# Reading a nanobody interface on a universal stress protein

Target, a universal stress protein from an unclassified Haladaptatus: MRILVAIDSSECSFTALSYALDLYEMGGVELDVVHVTDFKTDATEALVAKAREMLADAGIDTEPEVVTNLGLDTPKASVRVGQRIVELATERGADQIVVGRHGETGMLEKIILGSTSETVVKGAEIPVTVIPA

Starting binder, a nanobody: QVQLVESGGGLVQPGRSLRLSCAASGYTIRGYIMAWYRQAPGKQRELVASIFSDGSTFYADSVKGRFTISRDNGKNTVYLQMNSLKPEDTAVYYCNVLLDNYWGQGTQVTVSS

This is the structural model for those sequences.
């Protein structure tokens, strides 16, 4: 089983990674950990470093991957990121996508489902697991 | 409605210390990865340090061993302890949620003889 985990600056995306690592430790799982963004910034390194540490603590040598999109005319970055996550899942033969419930767009008090996660759920043809905080 | 207010900056001599504070209102920082950034005159804003809710941290190479980020979720506040300050640390310092695009006024730190 191949699981694609998408992380971002939200804490719930790292809870999602922890969930996927629990599945990995049960056996028979391969993980692809990605951060999809329009542009790589210095803050991106903080996210990758945290994910790398979590993977290493689980004994996984796989490096988290930063995937950048070309600038498309889509009006909303969270939609572009969600679409790219779905495309990556297909390209890599993923059996499941794991994401956090809230993305980088969320206010704490009112978010039911972040725009990125909504886009993934609507666009994916494979199981999507949405992890709350 | 959501505000992050930086304070604690000032003029100090090289080798001295400052402690910056970032008070949040309108939301709790407890669900977010918090960060300090800085911007020197004529330069791009850069990440200085970040802190996850589990207490794990990330530091830019230029500040490792000298700066310490911390958080107090009960006070809804993030701190940056800056030791052994150098002239090249002179900048406006901002706190924010990691990768958020909204910025406050910041707090000026000037390290000069």
């Amino acid at each position: 089983m191949r699981i694609l985990v998408a992380i971002d600056s939200s804490e719930c995306s790292f809870t999602a990674l922890s969930y996927a690592l629990d599945l990995y430790e049960m056996g028979g799982v391969e993980l692809d950990v990605v951060h999809v963004t329009d542009f790589k910034t210095d803050a991106t390194e903080a996210l990758v470093a945290k994910a790398r540490e979590m993977l290493a603590d689980a004994g996984i040598d796989t490096e988290p991957e930063v995937v950048t999109n070309l600038g498309l005319d889509t009006p909303k970055a969270s939609v572009r990121v969600g679409q790219r996550i779905v495309e990556l899942a297909t390209e890599r033969g993923a059996d499941q996508i794991v994401v956090g419930r809230h993305g980088e767009t969320g206010m704490l008090e009112k978010i039911i489902l972040g725009s990125t996660s909504e886009t993934v759920v609507k666009g994916a043809e494979i199981p999507v697991t949405v992890i709350p905080a | 409605q959501v505000q992050l207010v930086e304070s604690g900056g000032g003029l100090v001599q090289p080798g001295r210390s400052l402690r910056l504070s970032c008070a949040a209102s309108g939301y709790t920082i407890r669900g977010y990865i918090m960060a300090w950034y800085r911007q020197a005159p004529g330069k791009q804003r850069e990440l200085v340090a970040s802190i996850f809710s589990d207490g794990s941290t990330f530091y830019a190479d230029s500040v490792k061993g000298r700066f310490t980020i911390s958080r107090d979720n009960g006070k809804n506040t993030v701190y940056l302890q800056m030791n052994s300050l150098k002239p090249e640390d002179t900048a406006v310092y901002y706190c924010n949620v990691l990768l958020d695009n909204y910025w406050g006024q910041g707090t000026q730190v000037t390290v000069s003889s």

Residues are numbered sequentially along each chain, without an antibody numbering scheme. All structures and binding outcomes here come from computation, and none has been measured.

The site on the target combines a loop and helix carrying Ser9, Ser10, Glu11 and Phe14 with a helical stretch from Asp42 to Lys50. A loop carrying Glu104 and Thr105 lies at its edge. The nanobody meets this surface with all three CDR loops and some framework. Each mutant is built from, and compared with, the best design so far, called the incumbent.

## D54S

What happens when CDR2 trades an aspartate for a small, neutral serine?

Prediction: D54S is predicted to diminish binding greatly. The binder's Asp54 forms a salt bridge with the target's Lys50, and the mutant has no reliable docked arrangement. Serine can hydrogen-bond but cannot offer an opposite charge, which suggests that the charge pair helps anchor CDR2.

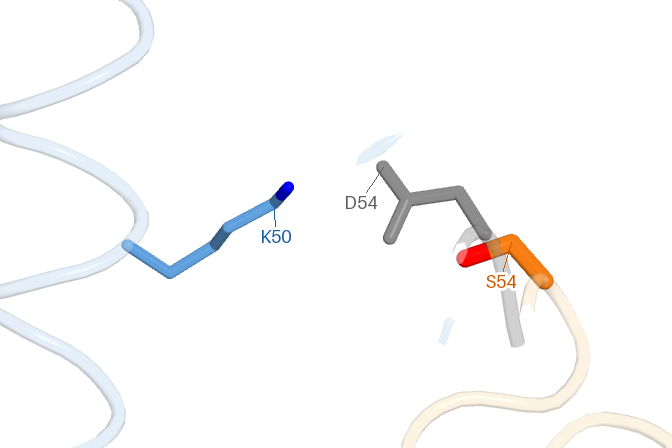
D54S beside the target's Lys50, with the old side chain gray, the new one orange and target residues blue. Dashes in these pictures mark polar contacts in a single prediction; only those that persist from model to model count as bonds in the text.

## L99K

How does a lysine fare in place of a CDR3 leucine?

Prediction: L99K is predicted to boost binding and becomes the incumbent. The binder's Leu99 rests against the target's Ser9 and Ala43, whereas Lys99 lies against Ser9 and Glu104. The binder's Leu47 also gains a backbone hydrogen bond to the target's Asp42. A long, positive side chain plausibly suits this acidic neighborhood, although no salt bridge appears.

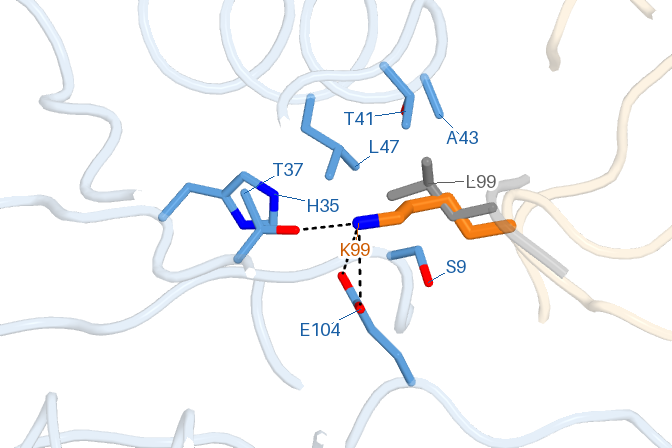
L99K among target residues including Ser9, Ala43 and Glu104.

## F58K

What about a lysine at position 58 of CDR2?

Prediction: The mutant is a far poorer predicted binder. The binder's Phe58 lies across the target's Glu45, Ala46 and Ala49, and with lysine the model finds no convincing fit. Small alanines leave a shallow helix face that a flat ring can cover. A nearby glutamate apparently does not make up for losing that cover.

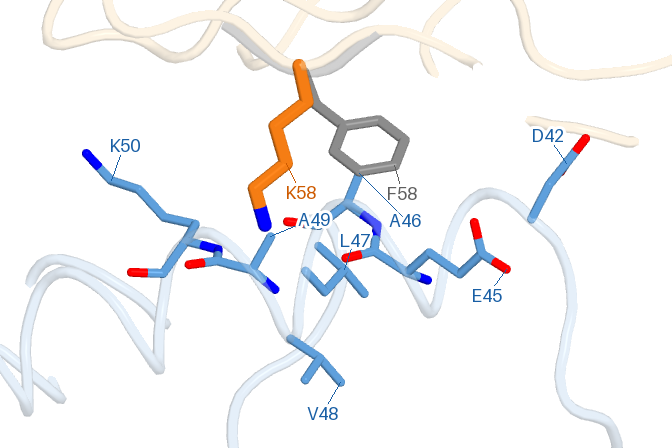
F58K, laid onto the earlier design's pose, with the target's Glu45, Ala46 and Ala49.

## I33V

What does removing one carbon from a CDR1 isoleucine do?

Prediction: I33V is computed to be highly unfavorable. In the incumbent, the binder's Ile33 presses against the target's Ser9 and Glu11, while the valine mutant cannot be placed with confidence. Both side chains are branched and hydrophobic, so the likely difference is reach.

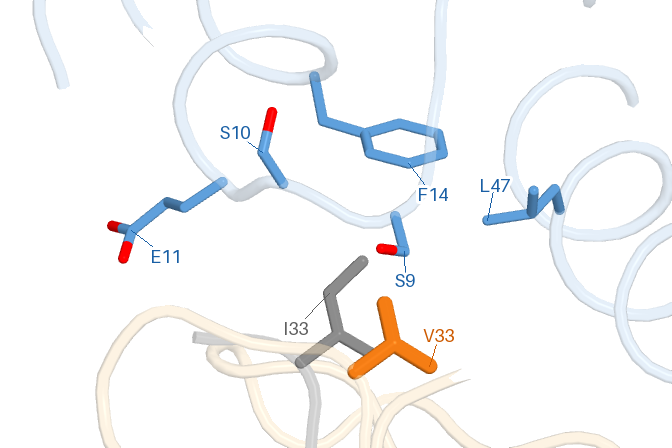
I33V near the target's Ser9, Ser10, Glu11 and Phe14.

## F58Y

Does a hydroxyl on the ring at position 58 make a difference?

Prediction: F58Y is about level by the score, so the incumbent stays. The binder's Tyr58 keeps the packing on the target's Glu45, Ala46 and Ala49 and adds a hydrogen bond to Glu45. The binder's Tyr32 also picks up the target's Met107. An exposed hydrogen bond may gain little because it replaces bonds to water.

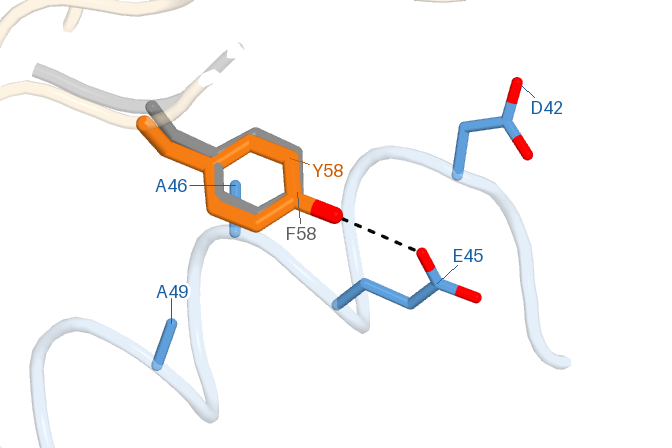
F58Y with the target's Asp42, Glu45, Ala46 and Ala49.

## Y32W

How does a larger aromatic ring behave in CDR1?

Prediction: Y32W is predicted to impair binding severely. The binder's Tyr32 only grazes the target's Glu11 and Thr105, yet with tryptophan no dependable complex emerges. Such light contacts do not explain the loss, though the bulkier ring might disturb the loop.

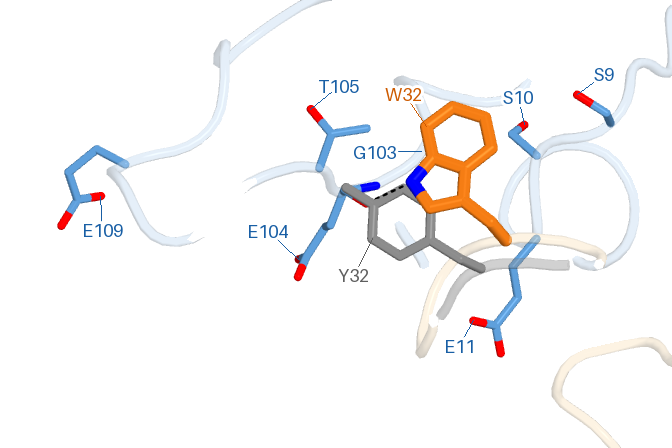
Y32W near the target's Glu11, Glu104 and Thr105.

## F52Y/L98F

What follows from enlarging one residue in CDR2 and another in CDR3?

Prediction: The pair is far inferior by the score. In the incumbent, Phe52 sits against the target's Phe14 and Lys50, and Leu98 against its Ala43 and Leu47. The mutant yields no trustworthy pose. Either patch may lack room for extra atoms, but the two changes cannot be judged separately.

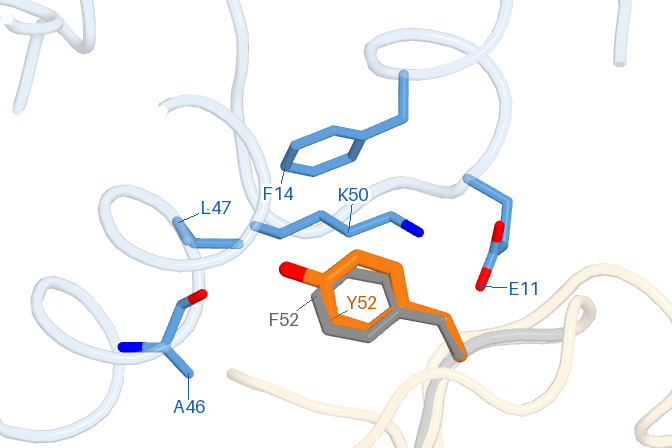
F52Y, laid onto the earlier design's pose, near the target's Phe14 and Lys50.

## Y32S/F52L

And if two aromatic residues become smaller?

Prediction: This mutant is a much poorer predicted binder, and its placement is uncertain. It gives up the ring of the binder's Tyr32, which brushes the target's Glu11 and Thr105, and that of Phe52, which meets the target's Phe14 and Lys50. Lost packing is a reasonable guess, but either change could be responsible.

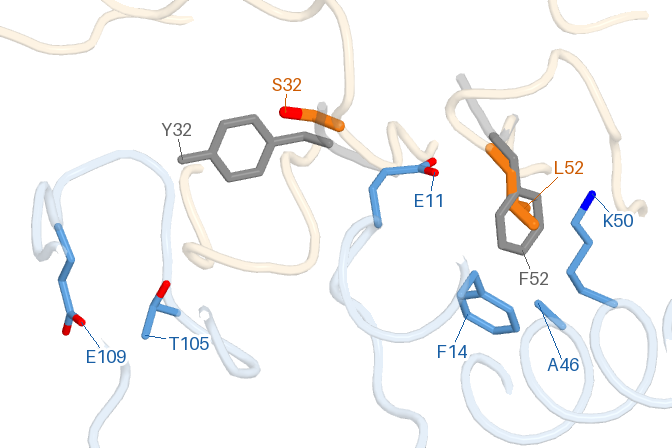
Y32S/F52L, laid onto the earlier design's pose, with the target's Glu11, Phe14, Lys50 and Thr105.

## S50T

What does one added methyl group do at the binder's position 50?

Prediction: S50T is predicted to improve binding, and it joins L99K in the new incumbent. The binder's Ser50 hardly reaches the target's Ala46, whereas Thr50 packs against it. The methyl probably fills a small gap over the alanine while the hydroxyl is retained.

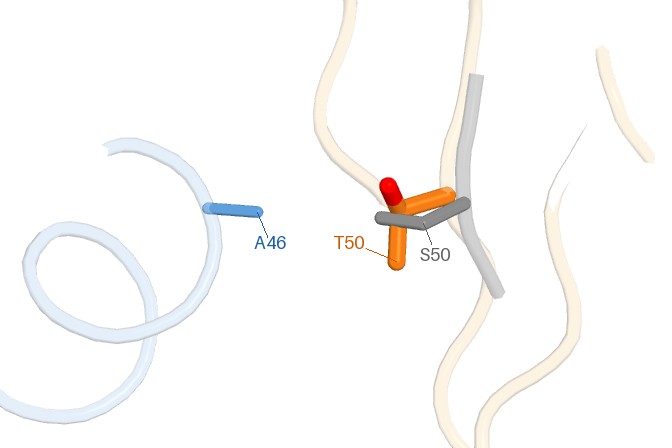
S50T next to the target's Ala46.

## G31D/F58H

How do an aspartate in CDR1 and a histidine in CDR2 fare together?

Prediction: The pair is superior by the score, and both changes are carried forward. The binder's Gly31 skims the target's Glu11, and Asp31 skims both Glu11 and Glu104. The binder's His58 keeps a ring on the target's Glu45 and Ala46 but loses Ala49. These contacts do not account for the gain, and neither change can be credited alone.

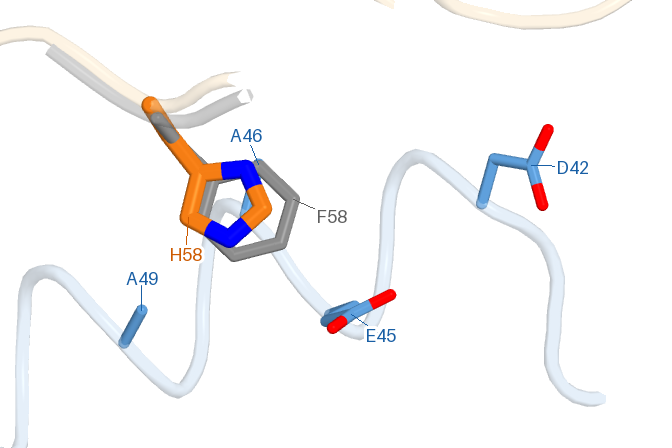
F58H with the target's Asp42, Glu45, Ala46 and Ala49.

## Y32W/I33V

What happens in this new background when one CDR1 residue grows and its neighbor shrinks?

Prediction: Together the changes are computed to be strongly unfavorable. The binder's Trp32 packs against the target's Ser10, Gly103, Gly106 and Met107, where Tyr32 makes only glancing contacts. Val33 keeps the target's Ser9 and Phe14 but loses Ser10 and Glu11. New backbone hydrogen bonds join the binder's Val33 and Asp31 to the target's Ser9 and Glu11 respectively, while the binder's Lys99 leaves Ser9. New contacts evidently need not mean a better fit.

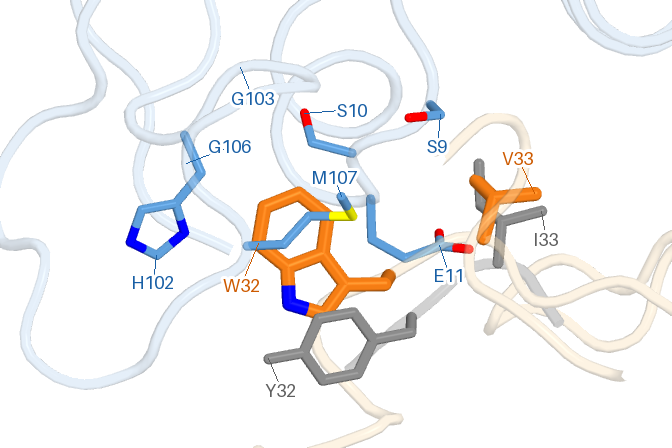
Y32W/I33V with target residues including Ser9, Ser10, Glu11, Gly103 and Met107.

## I33V

What does valine do alone in the present incumbent?

Prediction: It is predicted to diminish binding sharply. The binder's Ile33 spans the target's Ser9, Ser10, Glu11 and Phe14, while Val33 reaches only Ser9. A new backbone hydrogen bond from the binder's Leu98 to that serine does not compensate. Every mutant carrying this valine fares much worse, which supports a need for isoleucine's length.

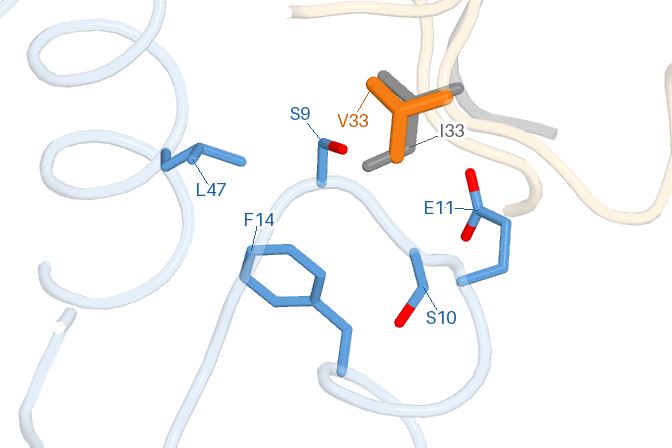
I33V with the target's Ser9, Ser10, Glu11 and Phe14.

## R30S

Does replacing a CDR1 arginine with serine matter?

Prediction: R30S is computed to be roughly neutral and is not kept. Neither residue at the binder's position 30 makes a lasting contact with the target, so the position probably contributes little to the interface.

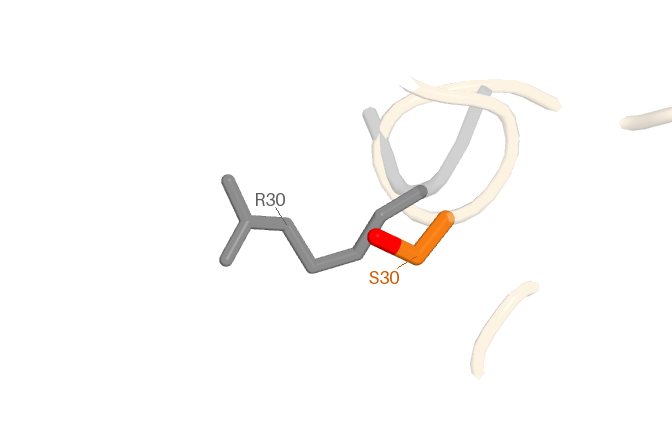
R30S, with no target residue close enough to be drawn.

## Y32W

How does tryptophan fare alone now that Asp31 is its neighbor?

Prediction: The mutant is inferior by the score, though less drastically than before. The binder's Tyr32 lightly touches the target's Glu11, Glu104 and Thr105, and Trp32 is just as loose against Glu11, Gly103 and Thr105. The larger ring gains no firm packing here, and the contacts leave the penalty unexplained.

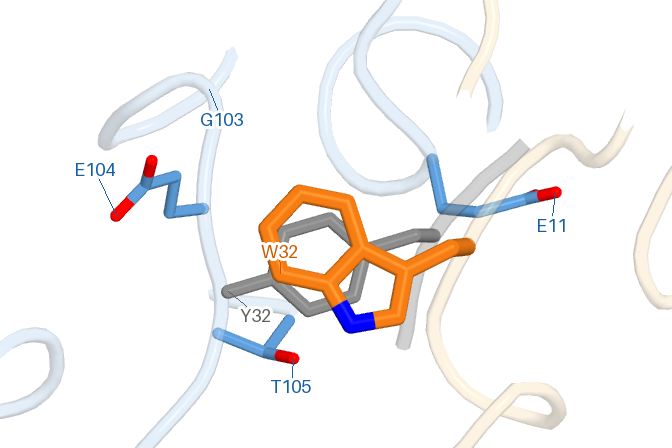
Y32W with the target's Glu11, Gly103, Glu104 and Thr105.

## S53G

What if position 53 of CDR2 loses its side chain?

Prediction: S53G is predicted to leave binding about the same, and the incumbent stands. The binder's Ser53 packs on the target's Glu11 and makes two hydrogen bonds to it, of which Gly53 keeps only the backbone one. The binder's Val2 and Leu47 gain contacts with the target's Met107 and Ala43 respectively. The hydroxyl seems dispensable, perhaps because the backbone bond suffices or the new contacts offset its loss.

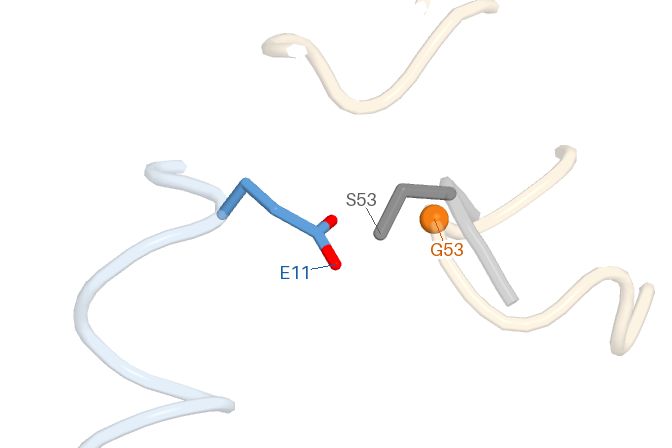
S53G beside the target's Glu11.

## The final design

The best design carries G31D/S50T/F58H/L99K. It is a far better predicted binder than the starting nanobody, although confidence in its modelled interface is only moderate.

Final sequence: QVQLVESGGGLVQPGRSLRLSCAASGYTIRDYIMAWYRQAPGKQRELVATIFSDGSTHYADSVKGRFTISRDNGKNTVYLQMNSLKPEDTAVYYCNVLKDNYWGQGTQVTVSS

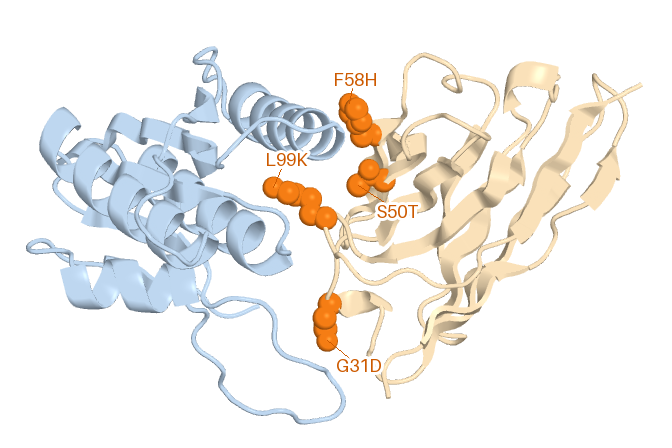
The final complex, with the target pale blue, the binder pale orange and the side chains that differ from the start as orange spheres.

## What this target wants

The predictions favor isoleucine at binder position 33, reaching across the target's Ser9, Ser10, Glu11 and Phe14, and aspartate at 54, paired with the target's Lys50. Over the target's Ala46 they favor threonine at 50 and a ring at 58. Phenylalanine and tyrosine are comparable there, and histidine does well in the company of Asp31. At 99 they prefer lysine to leucine, although its contact with the target's Glu104 does not persist in the final model, where it rests on Ser9 and Ala43.

The binder's Phe52 and Leu98 supply hydrophobic packing and are sensible to keep, though they are changed only in double mutants. Its Leu47, Ser53 and Ser56 add hydrogen bonds to the target's Asp42, Glu11 and Lys50 respectively. Positions 30 and 53 each tolerate a smaller residue. The predictions argue against valine at 33, serine at 54, lysine at 58 and tryptophan at 32, and against assuming that an extra contact makes a better design.